Student: The target is a C-type lysozyme inhibitor domain-containing protein from Paracoccus: MMVKFLAGTALSLIALPLWAEPTLSIPLPLTEEISVLPTEYTCADGEVLKVKYVNAGDNRLAILPIDGTERIFVNVISASGARYVAGEYEWWSKGDTASFTNQLEDQSVQECQSRE

The starting binder is an antibody Fv: VH: EVQLVESGGGLVQPGGSLRLSCAASGFTFSSHPMNWVRQAPGKGLEWVGEINLKKLFYTTHYAESVKGRFTISRDDSKNSLYLQMNSLKTEDTAVYYCARFVAGFSSFKSPEYAFDPWGQGTTVTVSS VL: DIVMTQTPLSLSVTPGQPASISCKSSQSLLHPSGDNFLNWVLQKPGQSPQRLIYEASNRASGVPDRFSGSGSGTDFTLKISRVEAEDVGVYYCMQLYYAYTFGQGTKLEIK

Structure prediction before any mutation:
Amino acid sequence: MMVKFLAGTALSLIALPLWAEPTLSIPLPLTEEISVLPTEYTCADGEVLKVKYVNAGDNRLAILPIDGTERIFVNVISASGARYVAGEYEWWSKGDTASFTNQLEDQSVQECQSRE
Amino acid sequence: EVQLVESGGGLVQPGGSLRLSCAASGFTFSSHPMNWVRQAPGKGLEWVGEINLKKLFYTTHYAESVKGRFTISRDDSKNSLYLQMNSLKTEDTAVYYCARFVAGFSSFKSPEYAFDPWGQGTTVTVSS
Amino acid sequence: DIVMTQTPLSLSVTPGQPASISCKSSQSLLHPSGDNFLNWVLQKPGQSPQRLIYEASNRASGVPDRFSGSGSGTDFTLKISRVEAEDVGVYYCMQLYYAYTFGQGTKLEIK
């Protein structure tokens, strides 16, 4: 990998890892365009959470960090709002609010509200 | 002032179609899920359906009694909510209200879900 | 769908006396947050519905303190400590946990 440094009389070295970060790519043959809509939430403890909603026809995802690592949540059936799950975790959005829950822990809930 | 005003109600024969509109003002329409609720003469309230925000891809949910016959849509540029009613039945006779879904973050770490406000309603009569 | 069952369906109350309305849901409305997604809605004669109580026990802005909500899970109660003439109307419980469904309504009248 070649990195160009642009500094007048000084060069700043940017250390890149010797190996690329692993990535995930899932090629799906779809008949509809994919939409990705980023949304920022402010949660009860003041933390900012960046969520990406992905709509690929019947394949609907929410991508959000858990402990600094992106997790893919899959949309599941609901009669109101939008529910997404990843293992024990649930992200359930209704309007501009959403709740993040660990379903294996009692009263493990974090309430979040989207920014405008 | 926050207002919702329904229109498009009227008399229609069974099997017919009708399109209701709800004009919104006084708030950022695109930031709220919207709902239709109906009330048959002398009866209680019945939720008809919801439509979500653009960031949730305008997905809709319907009560079982109207699924497949009714379609909710919205036009955020016109601050308008719509209800397309097809294959109407006499039991669809009702006053139809639009309602704004509000969700707030309270100091108690709980969402405060409600329908507020409600419109004045528009009357649909399905009769031979 | 979550079925909401109200009792009684009709109340006739002498002014100044208390009133109590029960609402039972077919499934728990208790969210993992510890809150119940249950509202009480009032429709006064000739008017559109308006919110009264949210989250089972919190009064909406402008609602007199003679109104109180209680309960959790599947059993909820709305109480009016002293009924006044302006309280006439139909009271609905409404769940907002899974879809949105209403009880049958309780008509409150003055004797």

How does it sit on the target?

Tutor: All structures and changes in binding here are computed, not measured. Numbering runs sequentially along each chain; binder residues carry VH or VL, and the rest are the target's. CDR-H2 lies against L37, Y53 and G95, while CDR-H3 meets K94, T97 and E111. CDR-L3 hydrogen-bonds to K94 and joins VH E50 and framework residue VH H61 around the S78–G81 loop.

Student: What happens with VH K55->P?

Tutor: This CDR-H2 lysine touches T39, forms a salt bridge with D96 and hydrogen-bonds to S114. Computed binding goes down with proline. The candidate cannot be placed reliably, but losing those polar bonds and constraining the backbone are plausible causes.

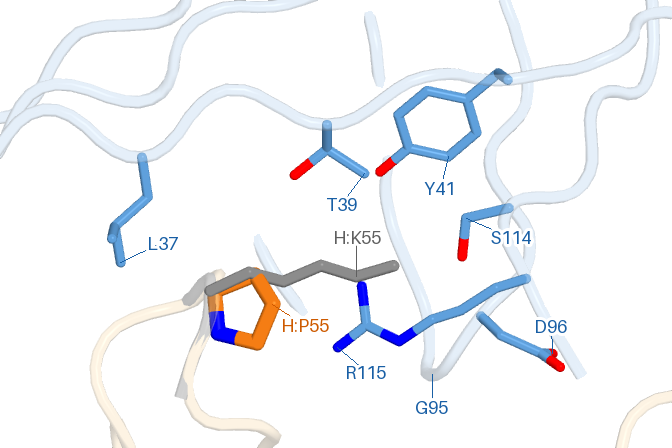
VH K55->P, with the old side chain gray, the new one orange and target residues blue, including T39, D96 and S114. Only one of the repeated predictions is pictured each time, with dashes for its possible hydrogen bonds; a bond that most other predictions lack is treated as absent in the text.

Student: And VH K109->T, in CDR-H3?

Tutor: The lysine rests against A44. Computed binding is about unchanged, so the starting design remains the parent sequence. Threonine makes no lasting contact, while VL S33 gains a hydrogen bond to E111. The A44 contact seems dispensable.

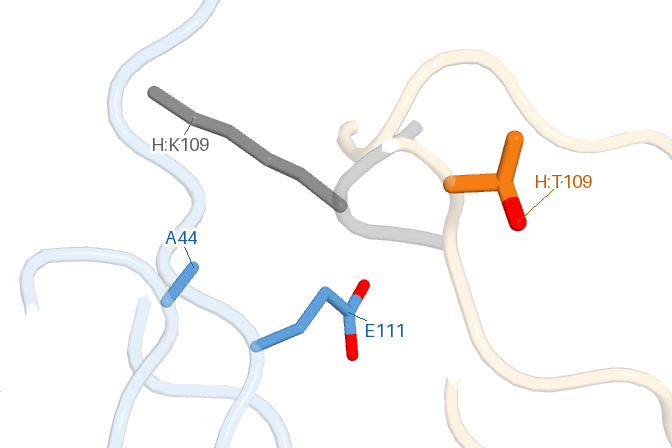
VH K109->T, shown with target A44 and E111.

Student: What about VH L56->Y?

Tutor: This CDR-H2 leucine sits against Y53 and A82. Tyrosine is predicted to weaken binding. No dependable pose emerges, though the site may be too tight for a larger ring bearing a hydroxyl.

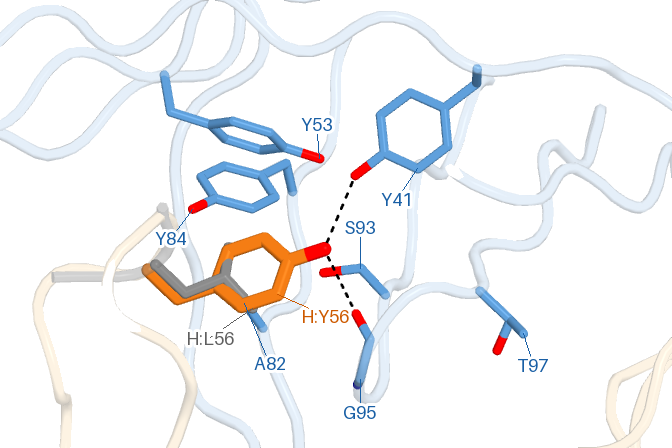
VH L56->Y among target residues including Y53, A82 and Y84.

Student: How does VH L53->D fare in the same loop?

Tutor: The leucine touches G95. The modelled interaction stays about level, and the swap is not kept. Aspartate lands near the similarly charged D96, while VH K55 gains contact with Y53 and loses its S114 bond. These changes may offset one another.

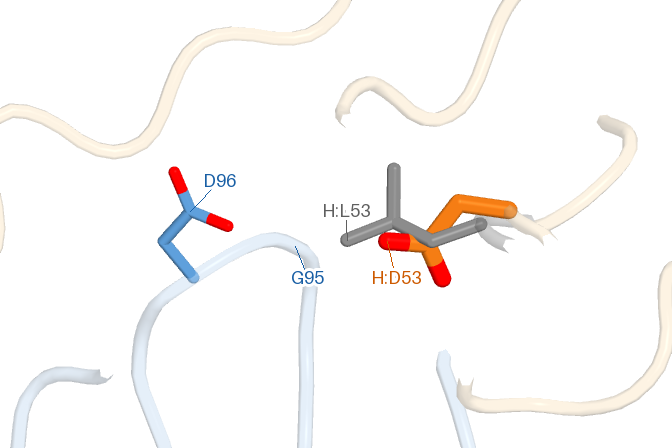
VH L53->D beside target G95 and D96.

Student: What does VL Y97->E do?

Tutor: This CDR-L3 tyrosine hydrogen-bonds to K94 through its backbone. With glutamate, the modelled interaction gets weaker, and the placement is uncertain. A nearby lysine does not guarantee a useful salt bridge; stripping water from the new charge may cost too much.

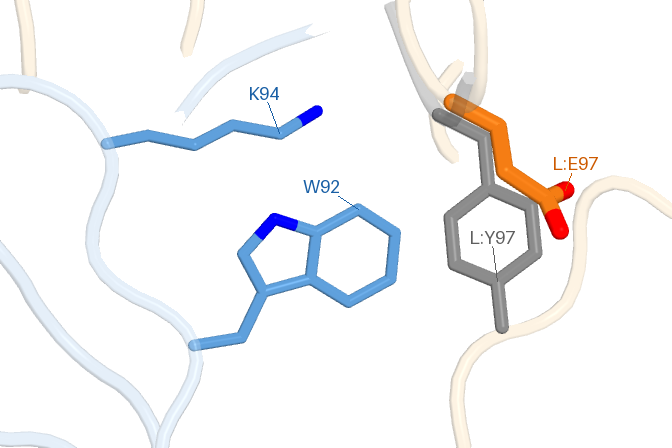
VL Y97->E laid onto the parent sequence's pose, with target W92 and K94.

Student: And VH F101->Y?

Tutor: The phenylalanine, in CDR-H3, lies against K94. Computed binding goes down, with no trustworthy pose. Tyrosine adds only a hydroxyl, suggesting little room or no partner for that group.

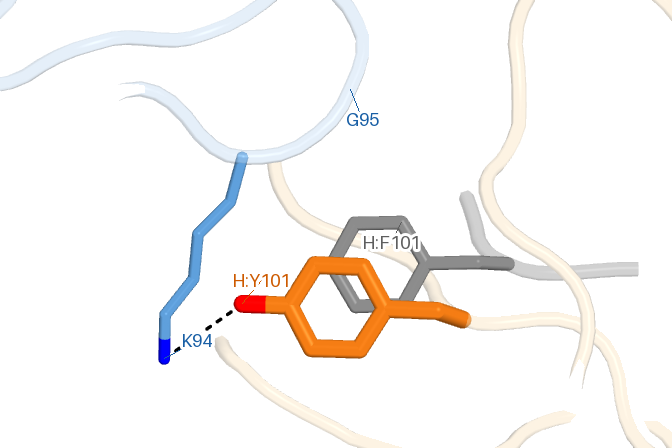
VH F101->Y with target K94 and G95.

Student: What comes of VH F57->G?

Tutor: This CDR-H2 ring contacts S35, L37, Y53, V54 and N55. Removing it is predicted to strengthen binding, and this candidate becomes the parent sequence. The glycine backbone hydrogen-bonds to N55, VH N52 meets G81, and VH K55 settles against L37 and Y53. However, VH K55 loses its D96 salt bridge, and VL Y98 leaves S78. Glycine may let the loop seat more comfortably, so a side chain with extensive contacts is not necessarily helping.

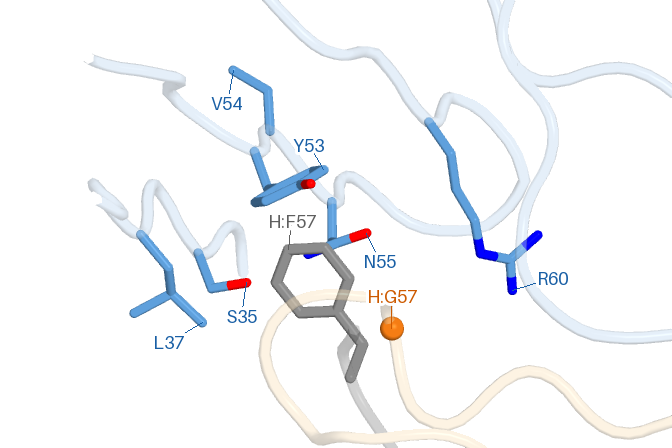
VH F57->G with target residues including L37, Y53 and N55.

Student: What about VL P32->L, in CDR-L1?

Tutor: Proline touches V109 in the parent sequence. The modelled interaction gets weaker with leucine. It still touches V109, and the VH G57 backbone gains a bond to R60, so the contacts do not explain the decline.

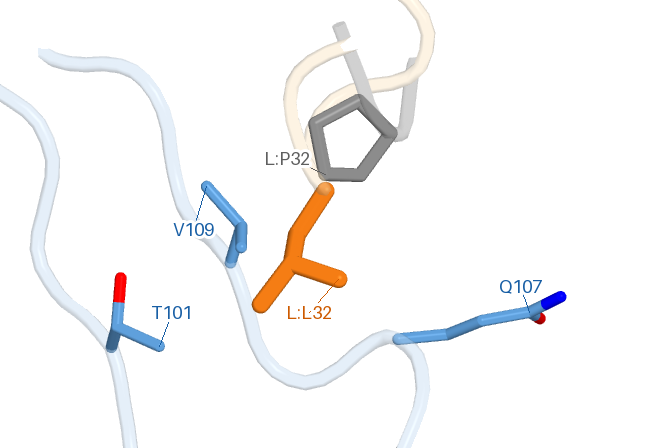
VL P32->L near target T101, Q107 and V109.

Student: How about VL Y97->L?

Tutor: Again, the tyrosine's contact is its backbone bond to K94. Computed binding goes up, and the swap joins VH F57->G in the parent sequence. Leucine preserves that bond, although VH G57 loses its bond to N55. The contacts offer no clear reason; given the glutamate result, a moderately sized nonpolar side chain may suit this loop.

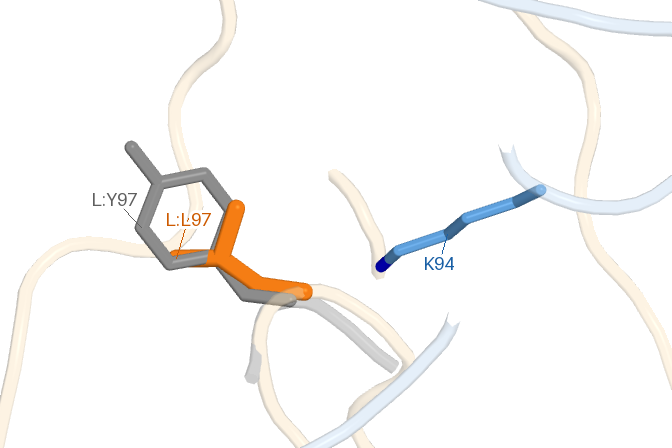
VL Y97->L beside target K94.

Student: What happens with VH F101->V?

Tutor: This replaces the ring lying against K94. Computed binding goes down sharply, and the binder has no reliable placement. Valine is nonpolar too, but probably too short to cover the lysine's hydrocarbon stem.

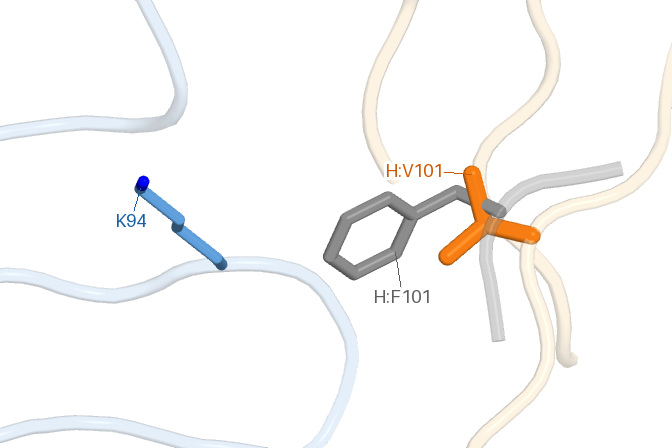
VH F101->V overlaid on the parent sequence's pose, with target K94.

Student: And VL H31->A?

Tutor: This CDR-L1 histidine both touches and hydrogen-bonds to E111. The swap is predicted to weaken binding greatly. Alanine keeps no steady hold on the target, presumably because it lacks both the reach and a hydrogen-bonding side chain.

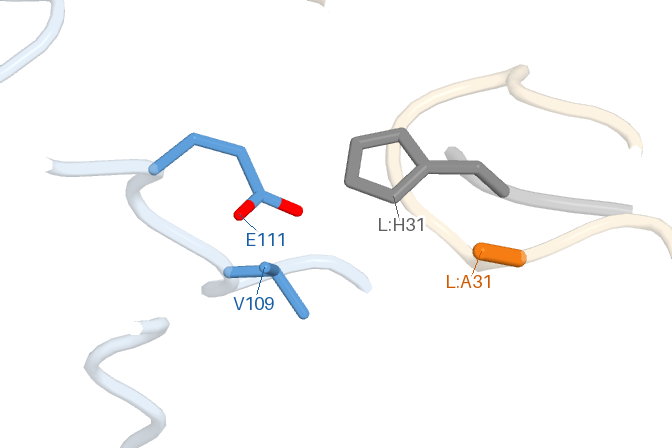
VL H31->A with target V109 and E111.

Student: What does VH P111->S do?

Tutor: The proline, in CDR-H3, rests against E111. The modelled interaction gets much weaker. Serine only grazes E111, and the binder shifts: VL H31 now meets E90 and T101, VH N52 bonds to the G81 backbone, and VH K55 leaves L37, T39 and Y53. Proline's rigidity may hold the loop in a shape that aligns the wider interface.

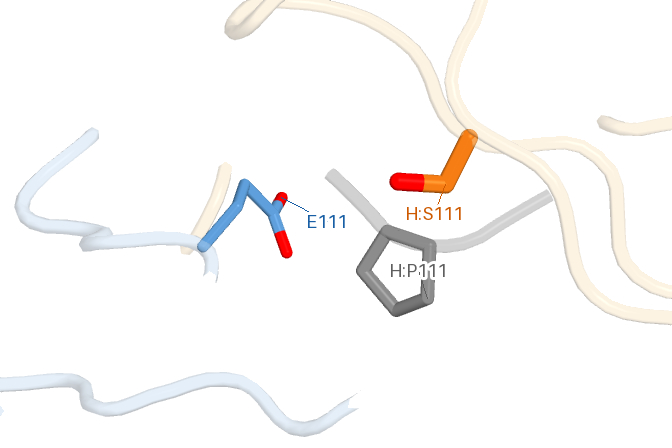
VH P111->S with target E111, the earlier binder laid onto the candidate's pose.

Student: How does VH F101->Q fare?

Tutor: The parent sequence has its phenylalanine against K94. With glutamine, computed binding goes down steeply, leaving the pose unresolved. Together with tyrosine and valine, this suggests the position needs a large, flat and wholly nonpolar side chain.

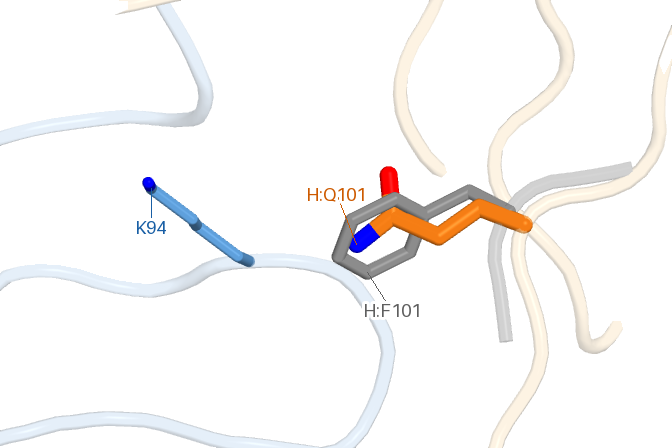
VH F101->Q superimposed on the parent sequence's pose, with target K94.

Student: What about VL A99->Q?

Tutor: This CDR-L3 alanine just brushes A79 and S80. Glutamine is predicted to weaken binding substantially. It sits against A79, but VL L97 loses its K94 bond, VL Y98 leaves W92, and VL H31 loses its packing against E111. The extra bulk probably pushes neighbouring residues off their partners.

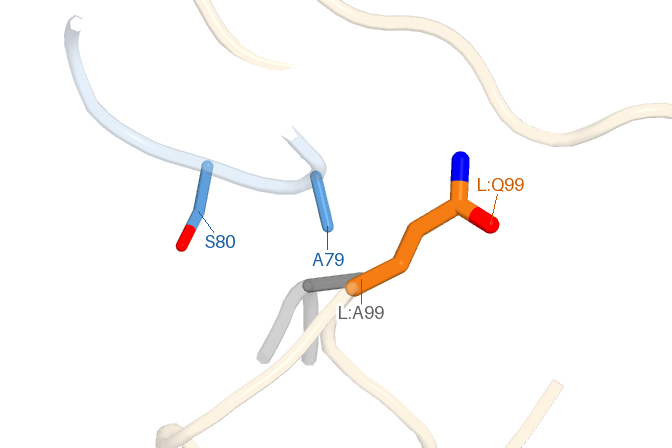
VL A99->Q beside target A79 and S80.

Student: And VH N52->Q?

Tutor: This CDR-H2 asparagine contacts G81. The modelled interaction gets stronger, and the swap is kept. Glutamine retains that contact and adds a hydrogen bond to the G95 backbone. The VH G57 backbone also bonds to R60, and VH T59 trades packing against R60 for a hydrogen bond. The extra methylene probably lets the amide reach between the target's loops.

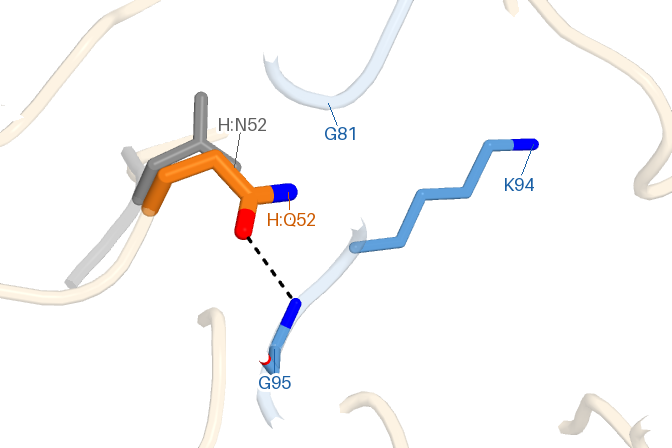
VH N52->Q with target G81, K94 and G95.

Student: Which design comes out best overall?

Tutor: The one carrying VH N52->Q/VH F57->G/VL Y97->L, with a confidently modelled interface and computed binding far above the starting design's: VH: EVQLVESGGGLVQPGGSLRLSCAASGFTFSSHPMNWVRQAPGKGLEWVGEIQLKKLGYTTHYAESVKGRFTISRDDSKNSLYLQMNSLKTEDTAVYYCARFVAGFSSFKSPEYAFDPWGQGTTVTVSS VL: DIVMTQTPLSLSVTPGQPASISCKSSQSLLHPSGDNFLNWVLQKPGQSPQRLIYEASNRASGVPDRFSGSGSGTDFTLKISRVEAEDVGVYYCMQLLYAYTFGQGTKLEIK

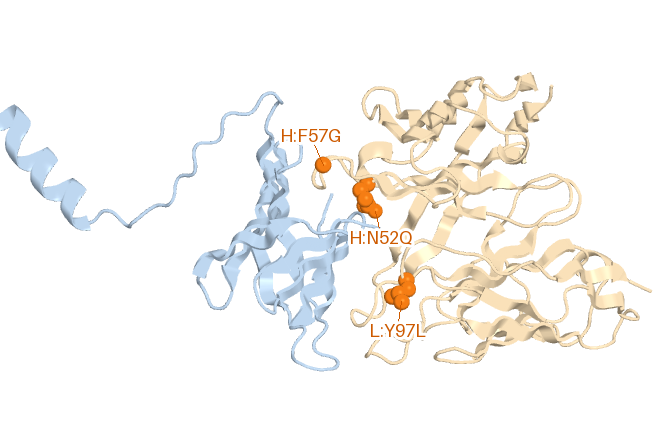
The whole final complex, target pale blue and binder pale orange, with side chains that differ from the start as orange spheres.

Student: So what does this target want from a binder?

Tutor: Around K94, the predictions favor phenylalanine at VH 101 and leucine at VL 97, whose backbone supplies the hydrogen bond. At E111, they favor a hydrogen-bonding histidine at VL 31 and a rigid proline at VH 111, with another proline at VL 32 beside V109.

In CDR-H2, they favor glutamine at VH 52 reaching G95, leucine at VH 56 against Y53 and A82, and glycine at VH 57. Lysine suits VH 55: in the final model it lies along L37, T39 and Y53, bonds to S114 and again pairs with D96.

VH 53 and VH 109 tolerate the swaps tried. The predictions argue against proline at VH 55, added bulk at VH 56 or VL 99, negative charge at VL 97, and smaller or more polar side chains at VH 101.